Biochemist: The target is the antitoxin SocA-like Panacea domain-containing protein from Fusobacterium.

Target sequence: MSNLDKICSLIFYKDNNISNLVLQKLLYFIQAYSLVKYGKEAFTEEIEAWMYGPVVPEAYYNVKNNNNFYKNNDYQMLDEKTSGIVEEVVDVFGKINPFVLVDLTHSYSPWKNAWENIGWNAIIDTKDIAEYHRERGNENNGSIF

Starting minibinder: MSRREAREALRRALERFRASGRTSDAALERLLEALARLAPEPLVEYARSVSDPEKRRKSAAQGAEMLLDQ

Backbone model:
Amino acid sequence: MSNLDKICSLIFYKDNNISNLVLQKLLYFIQAYSLVKYGKEAFTEEIEAWMYGPVVPEAYYNVKNNNNFYKNNDYQMLDEKTSGIVEEVVDVFGKINPFVLVDLTHSYSPWKNAWENIGWNAIIDTKDIAEYHRERGNENNGSIF
Amino acid sequence: MSRREAREALRRALERFRASGRTSDAALERLLEALARLAPEPLVEYARSVSDPEKRRKSAAQGAEMLLDQ
């Protein structure tokens, strides 16, 4: 069972009605937060640059194929550091209009560089995510988003 | 046009585009028009800005699928 499975399980536990588009933006924010705060990935699955911002294709297709795929108890096995990140990201971003979240992630260089330099479905380098959001936090009073 | 009607038009445009083997320019233009009724203008502009015709076709279909999955 992957950390991605446990993270998605927790997201749907906190808000059972999150759309797949919002889910993908939350996963990006969770990964960025973990990389900046703890210097490590929250999950190992790839993030790709799609037309509407970052997407984790594994999670995207699991939810697309079965709305209830992550509506389970897997979150109970997630470590406390990662759980804390997930809960904060869901609380801050989980009810924001999905197109606002898309516009926000379009403004970040990790998505722009992958999309513009490689094209659609290019893998977004986690090193770019960490560097960009760390620098953003330094320039934005600690706010990495 | 209501949001429900715009979503149904988008679904039909996507189906027609897929049925054309994703190669019909006319079906692609109708798909982009249907997208424009639902998505904010900057997002549609991203789809139109893709210079490679095959990537543009795939991006439009991917965008429509994501909107309809909401």
């Amino acid at each position: 069972m992957s950390n991605l499975d446990k993270i998605c399980s927790l997201i749907f536990y906190k808000d059972n009605n999150i759309s797949n588009l919002v889910l993908q933006k939350l996963l990006y924010f969770i990964q960025a937060y973990s990389l900046v705060k703890y210097g490590k990935e929250a999950f190992t699955e790839e993030i790709e640059a799609w037309m509407y911002g970052p997407v984790v294709p594994e999670a995207y297709y699991n939810v697309k194929n079965n709305n209830n795929f992550y509506k389970n108890n897997d979150y109970q096995m997630l470590d406390e550091k990662t759980s804390g990140i997930v809960e904060e990201v869901v609380d801050v971003f989980g009810k924001i209009n999905p197109f606002v979240l898309v516009d926000l992630t379009h403004s970040y260089s990790p998505w722009k560089n992958a999309w513009e330099n490689i094209g659609w479905n290019a893998i977004i380098d986690t090193k770019d995510i960490a560097e960009y959001h760390r620098e953003r936090g330094n320039e934005n009073n600690g706010s990495i988003f | 046009m209501s949001r429900r009607e715009a979503r149904e038009a988008l679904r039909r445009a996507l189906e027609r585009f897929r049925a054309s083997g994703r190669t019909s320019d006319a079906a692609l233009e109708r798909l982009l028009e249907a997208l424009a009724r639902l998505a904010p203008e900057p997002l549609v502009e991203y789809a139109r800005s893709v210079s490679d015709p095959e990537k543009r076709r795939k991006s439009a279909a991917q965008g429509a699928e994501m909107l309809l999955d909401q």

All structures and binding effects here are computed rather than measured.

What does L43I do to the binder?

Structural biologist: It is predicted to bind more tightly. The starting design has no reliable placement, whereas I43, in helix 3, settles against the target's Y52, F99, V102 and H106. Isoleucine's branching may suit this largely hydrophobic patch better than leucine's. This becomes the parent sequence.

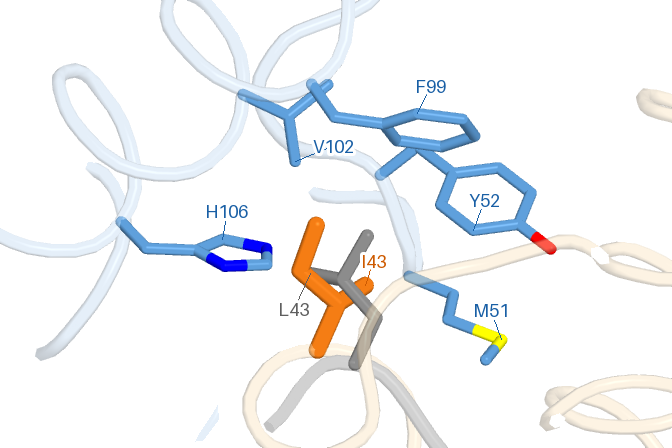
L43I near the target's Y52, F99, V102 and H106, with the old side chain gray, the new one orange and target residues blue. Here and below, any dashes link polar atoms that lie close in one sampled model; the description keeps to bonds found in a majority of the models.

Biochemist: And Y46K, in the same helix?

Structural biologist: That scores far above the parent sequence and is kept. Like tyrosine, lysine lies against the target's H106 and W111, but it adds contact with W115 and a backbone hydrogen bond to it. Its flexible chain may fit better among these rings, although the binder's Q62 loses contact with the target's W120.

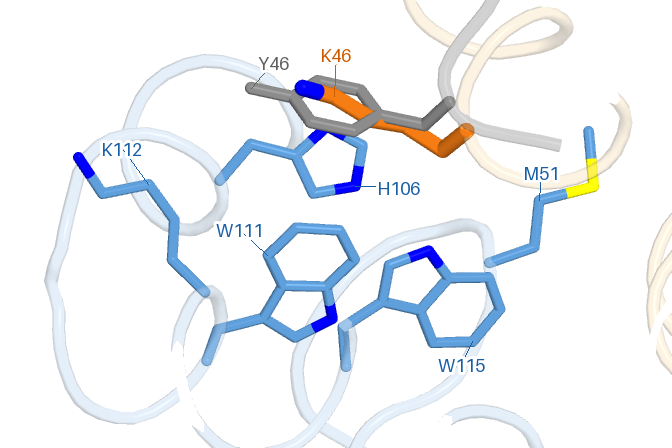
Y46K with the target's H106, W111 and W115.

Biochemist: What about V44Y/V50D?

Structural biologist: The variant is predicted to bind far more weakly, with no dependable pose. In the parent sequence, V44 on helix 3 touches the target's M51, and V50 in the following loop touches its W115. Tyrosine could crowd the first site, or aspartate could bring charge to a nonpolar one. Both valines stay.

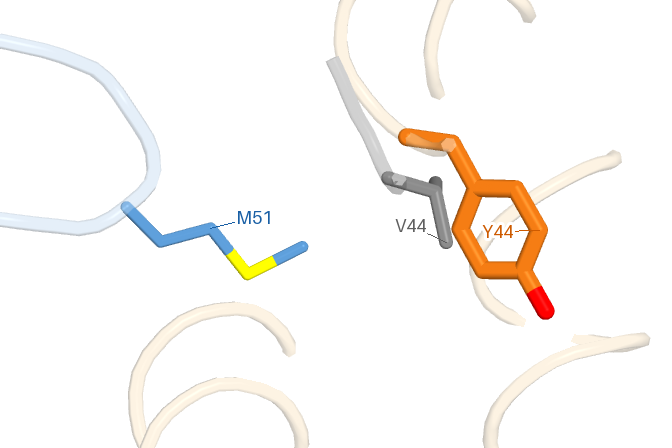
V44Y beside the target's M51.

Biochemist: How does P42R/S59A fare?

Structural biologist: It scores above the parent sequence and replaces it. P42 in helix 3 has no lasting contact, but arginine forms a salt bridge with the target's D103. In helix 4, alanine rests on the target's W115 as serine does, and Q62 gains a hydrogen bond to the target's W120. Either edit could contribute.

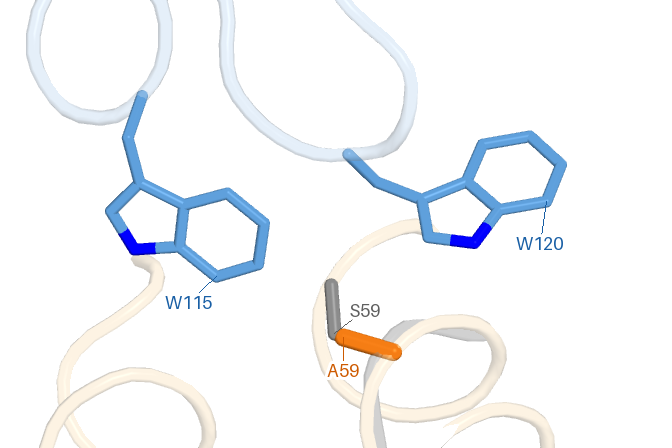
S59A near the target's W115 and W120.

Biochemist: Suppose that arginine changes, with R42M?

Structural biologist: Predicted binding weakens, so arginine stays. Methionine only grazes the target's D103 and cannot form the salt bridge, which suggests that charge matters here more than length.

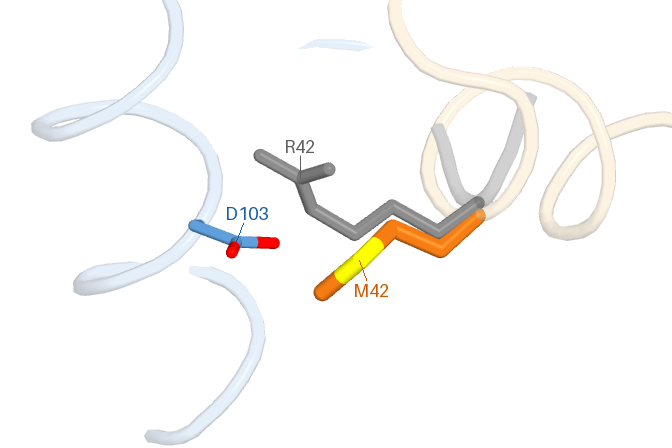
R42M beside the target's D103.

Biochemist: What happens with R22L?

Structural biologist: It scores level with the parent sequence and is not kept. Neither side chain at this loop position makes steady contact with the target.

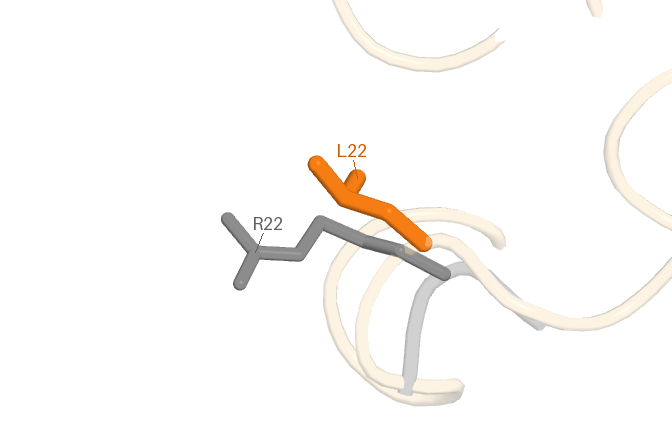
R22L, with no target residue close enough to show.

Biochemist: And D69Q, in helix 4?

Structural biologist: Predicted binding hardly changes. Aspartate hydrogen-bonds to the target's Y60 and forms a salt bridge with its K64. Glutamine gives up both bonds but still touches K64 and hydrogen-bonds to the target's N20, perhaps an even trade. D69 remains.

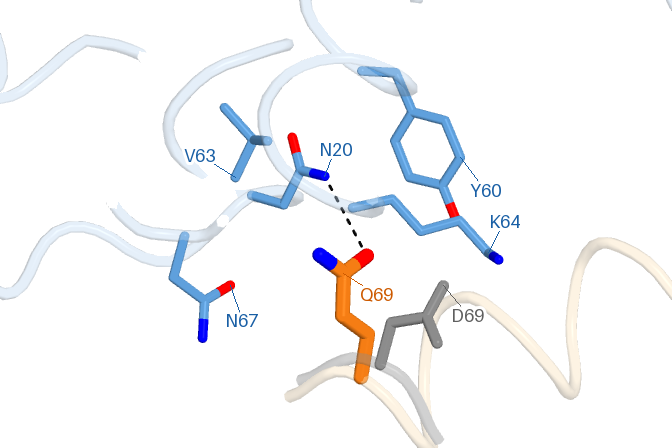
D69Q among the target's N20, Y60 and K64.

Biochemist: What does R42P/Q62E do?

Structural biologist: It scores far below the parent sequence and is dropped. Proline forfeits the salt bridge to the target's D103. Q62, in helix 4, lies against the target's W50 and hydrogen-bonds to W120 and N121, whereas glutamate merely touches W120. Losing glutamine's hydrogen-bond donor may compound the lost salt bridge, but their shares cannot be separated.

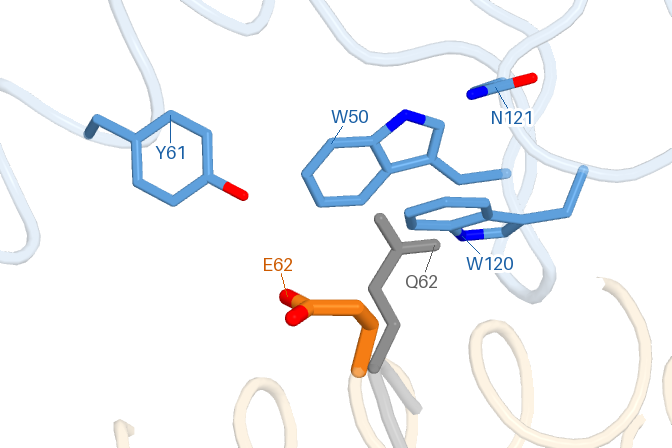
Q62E with the target's W50, W120 and N121.

Biochemist: How about A39V/L67I?

Structural biologist: This pair is predicted to bind more tightly and becomes the parent sequence. In the loop before helix 3, A39 touches the target's F99, and valine reaches Y52 too. In helix 4, I67 meets the same rings as leucine. The binder's L35 gains the target's M51, while M66 loses the target's L21. The aromatic patch may be better filled, though neither edit can claim the credit alone.

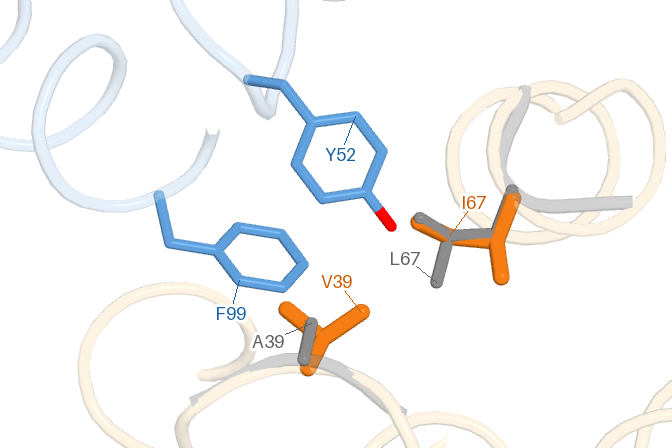
A39V and L67I beside the target's Y52 and F99.

Biochemist: What if the binder takes I43V?

Structural biologist: The score is about the same. Valine keeps the target's Y52, V102 and H106, though both it and I67 lose F99. It shares isoleucine's branching next to the backbone, which may matter more than reach. I43 stays.

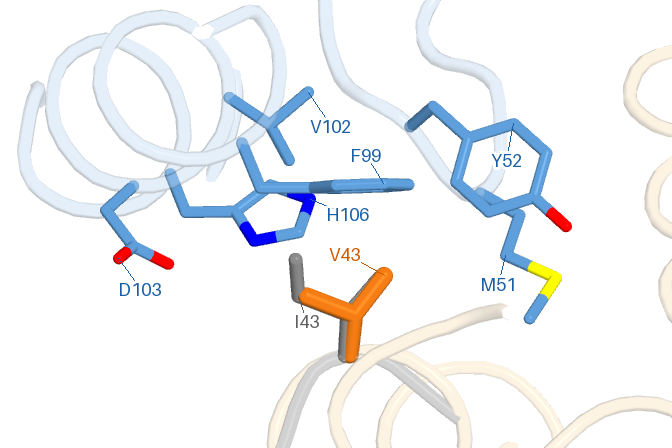
I43V near the target's Y52, F99, V102 and H106.

Biochemist: And A47M/A59M?

Structural biologist: That is predicted to bind more weakly, so both alanines remain. In helix 3, position 47 extends from the target's M51 to Y52, while 59 adds M51 to its W115 and W120 contacts. New hydrogen bonds appear elsewhere, but the binder's L35 loses M51, and I43 and K46 stop packing against the target's H106. The extra bulk may shift the helices.

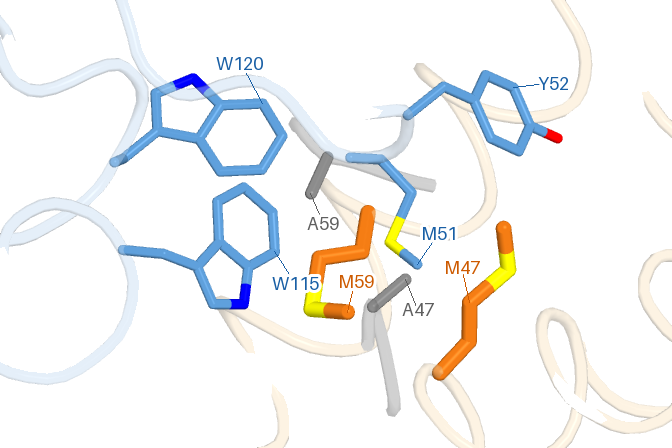
A47M and A59M with the target's M51, Y52, W115 and W120.

Biochemist: What about K55L, in helix 4?

Structural biologist: Binding is predicted to be much the same, and lysine stays. Leucine loses the hydrogen bond to the backbone of the target's I118 but still lies against W120, so that bond seems dispensable.

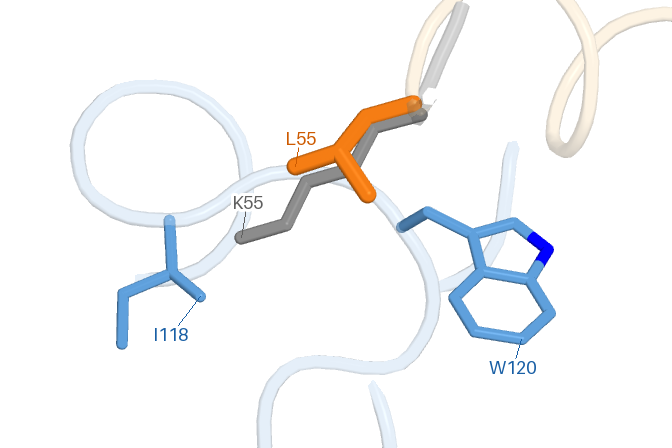
K55L beside the target's I118 and W120.

Biochemist: How does A59L/G63A compare?

Structural biologist: It scores below the parent sequence and is set aside. Both helix 4 side chains now reach the target's M51, and A63 also presses on Y52 while keeping glycine's backbone hydrogen bond to it. Meanwhile, the binder's L35 loses M51, V50 loses the target's W115, and K46 swaps its backbone bond to W115 for packing. Crowding at either site could be responsible.

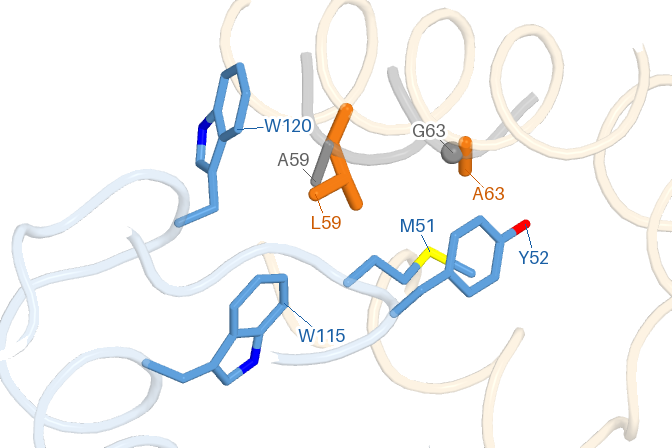
A59L and G63A with the target's M51, Y52, W115 and W120.

Biochemist: And A59S by itself?

Structural biologist: It scores on a par with the parent sequence, which keeps alanine. Serine touches the target's W115 but not W120. Either small residue seems acceptable, suggesting that arginine supplies most of the gain in P42R/S59A.

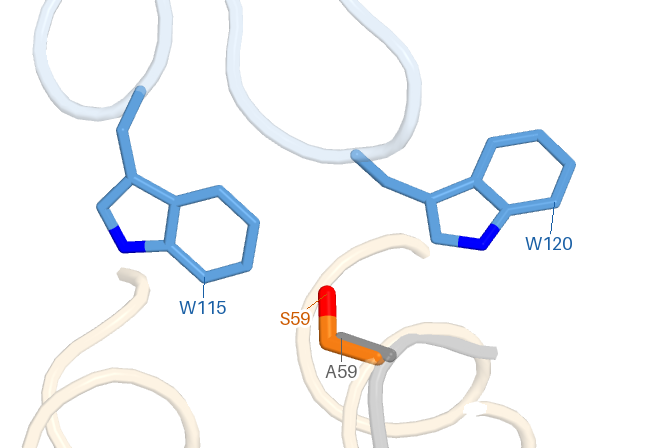
A59S near the target's W115 and W120.

Biochemist: What does D69Y do?

Structural biologist: There is little predicted change, and it is not adopted. Tyrosine only brushes the target's K64, losing the salt bridge and the hydrogen bond to Y60. With glutamine also tolerated, aspartate's bonds appear to add little.

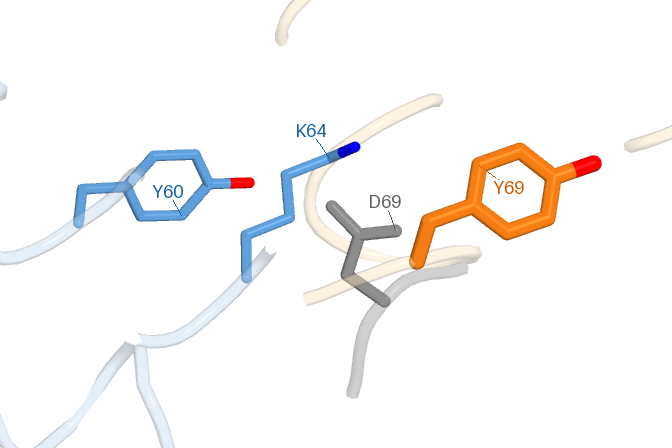
D69Y beside the target's Y60 and K64.

Biochemist: And M66I, in the same helix?

Structural biologist: It scores alongside the parent sequence, so methionine stays. Both side chains nestle against the target's W50, Y52 and Y60, an aromatic cluster that apparently accepts either hydrophobic shape.

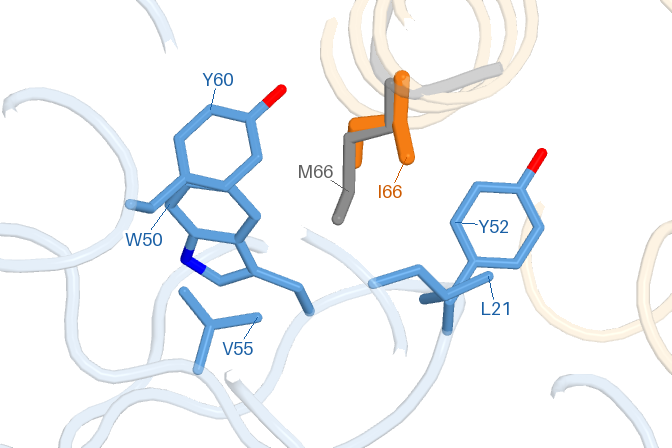
M66I among the target's W50, Y52 and Y60.

Biochemist: Which design comes out best overall?

Structural biologist: The one carrying A39V/P42R/L43I/Y46K/S59A/L67I. It scores far above the start and has a confidently predicted interface.

Final sequence: MSRREAREALRRALERFRASGRTSDAALERLLEALARLVPERIVEKARSVSDPEKRRKAAAQGAEMILDQ

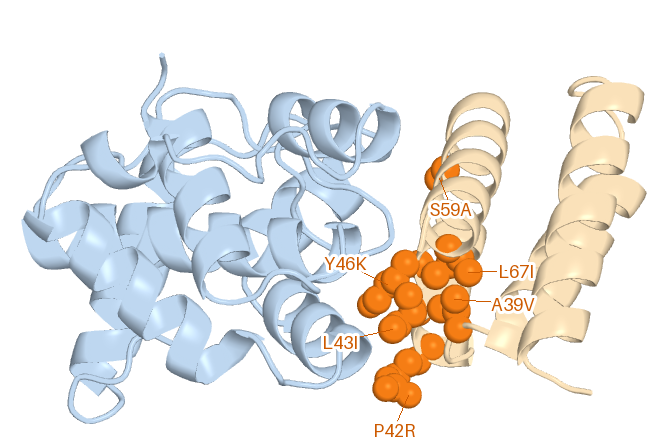
The final complex, with the target pale blue, the binder pale orange and side chains that differ from the start as orange spheres.

Biochemist: So what does this target want from a binder?

Structural biologist: The predictions favor hydrophobic contact from helices 3 and 4, supported by a few polar bonds. Isoleucine or valine suits binder position 43, with V39 and I67 alongside at the target's Y52 and F99, and methionine or isoleucine at 66. Lysine is strongly favored over tyrosine at 46, by the target's H106, W111 and W115, and arginine at 42 pairs with its D103. The binder's Q62 is probably worth keeping for its bonds to the target's W120 and N121.

Binder positions 22, 55 and 69 tolerate the edits tried. On evidence from paired edits, the predictions favor keeping 47, 59 and 63 small and retaining the valines at 44 and 50. Avoid losing the positive charge at 42, and be wary of added bulk near the target's M51, where extra contacts accompany weaker predicted binding.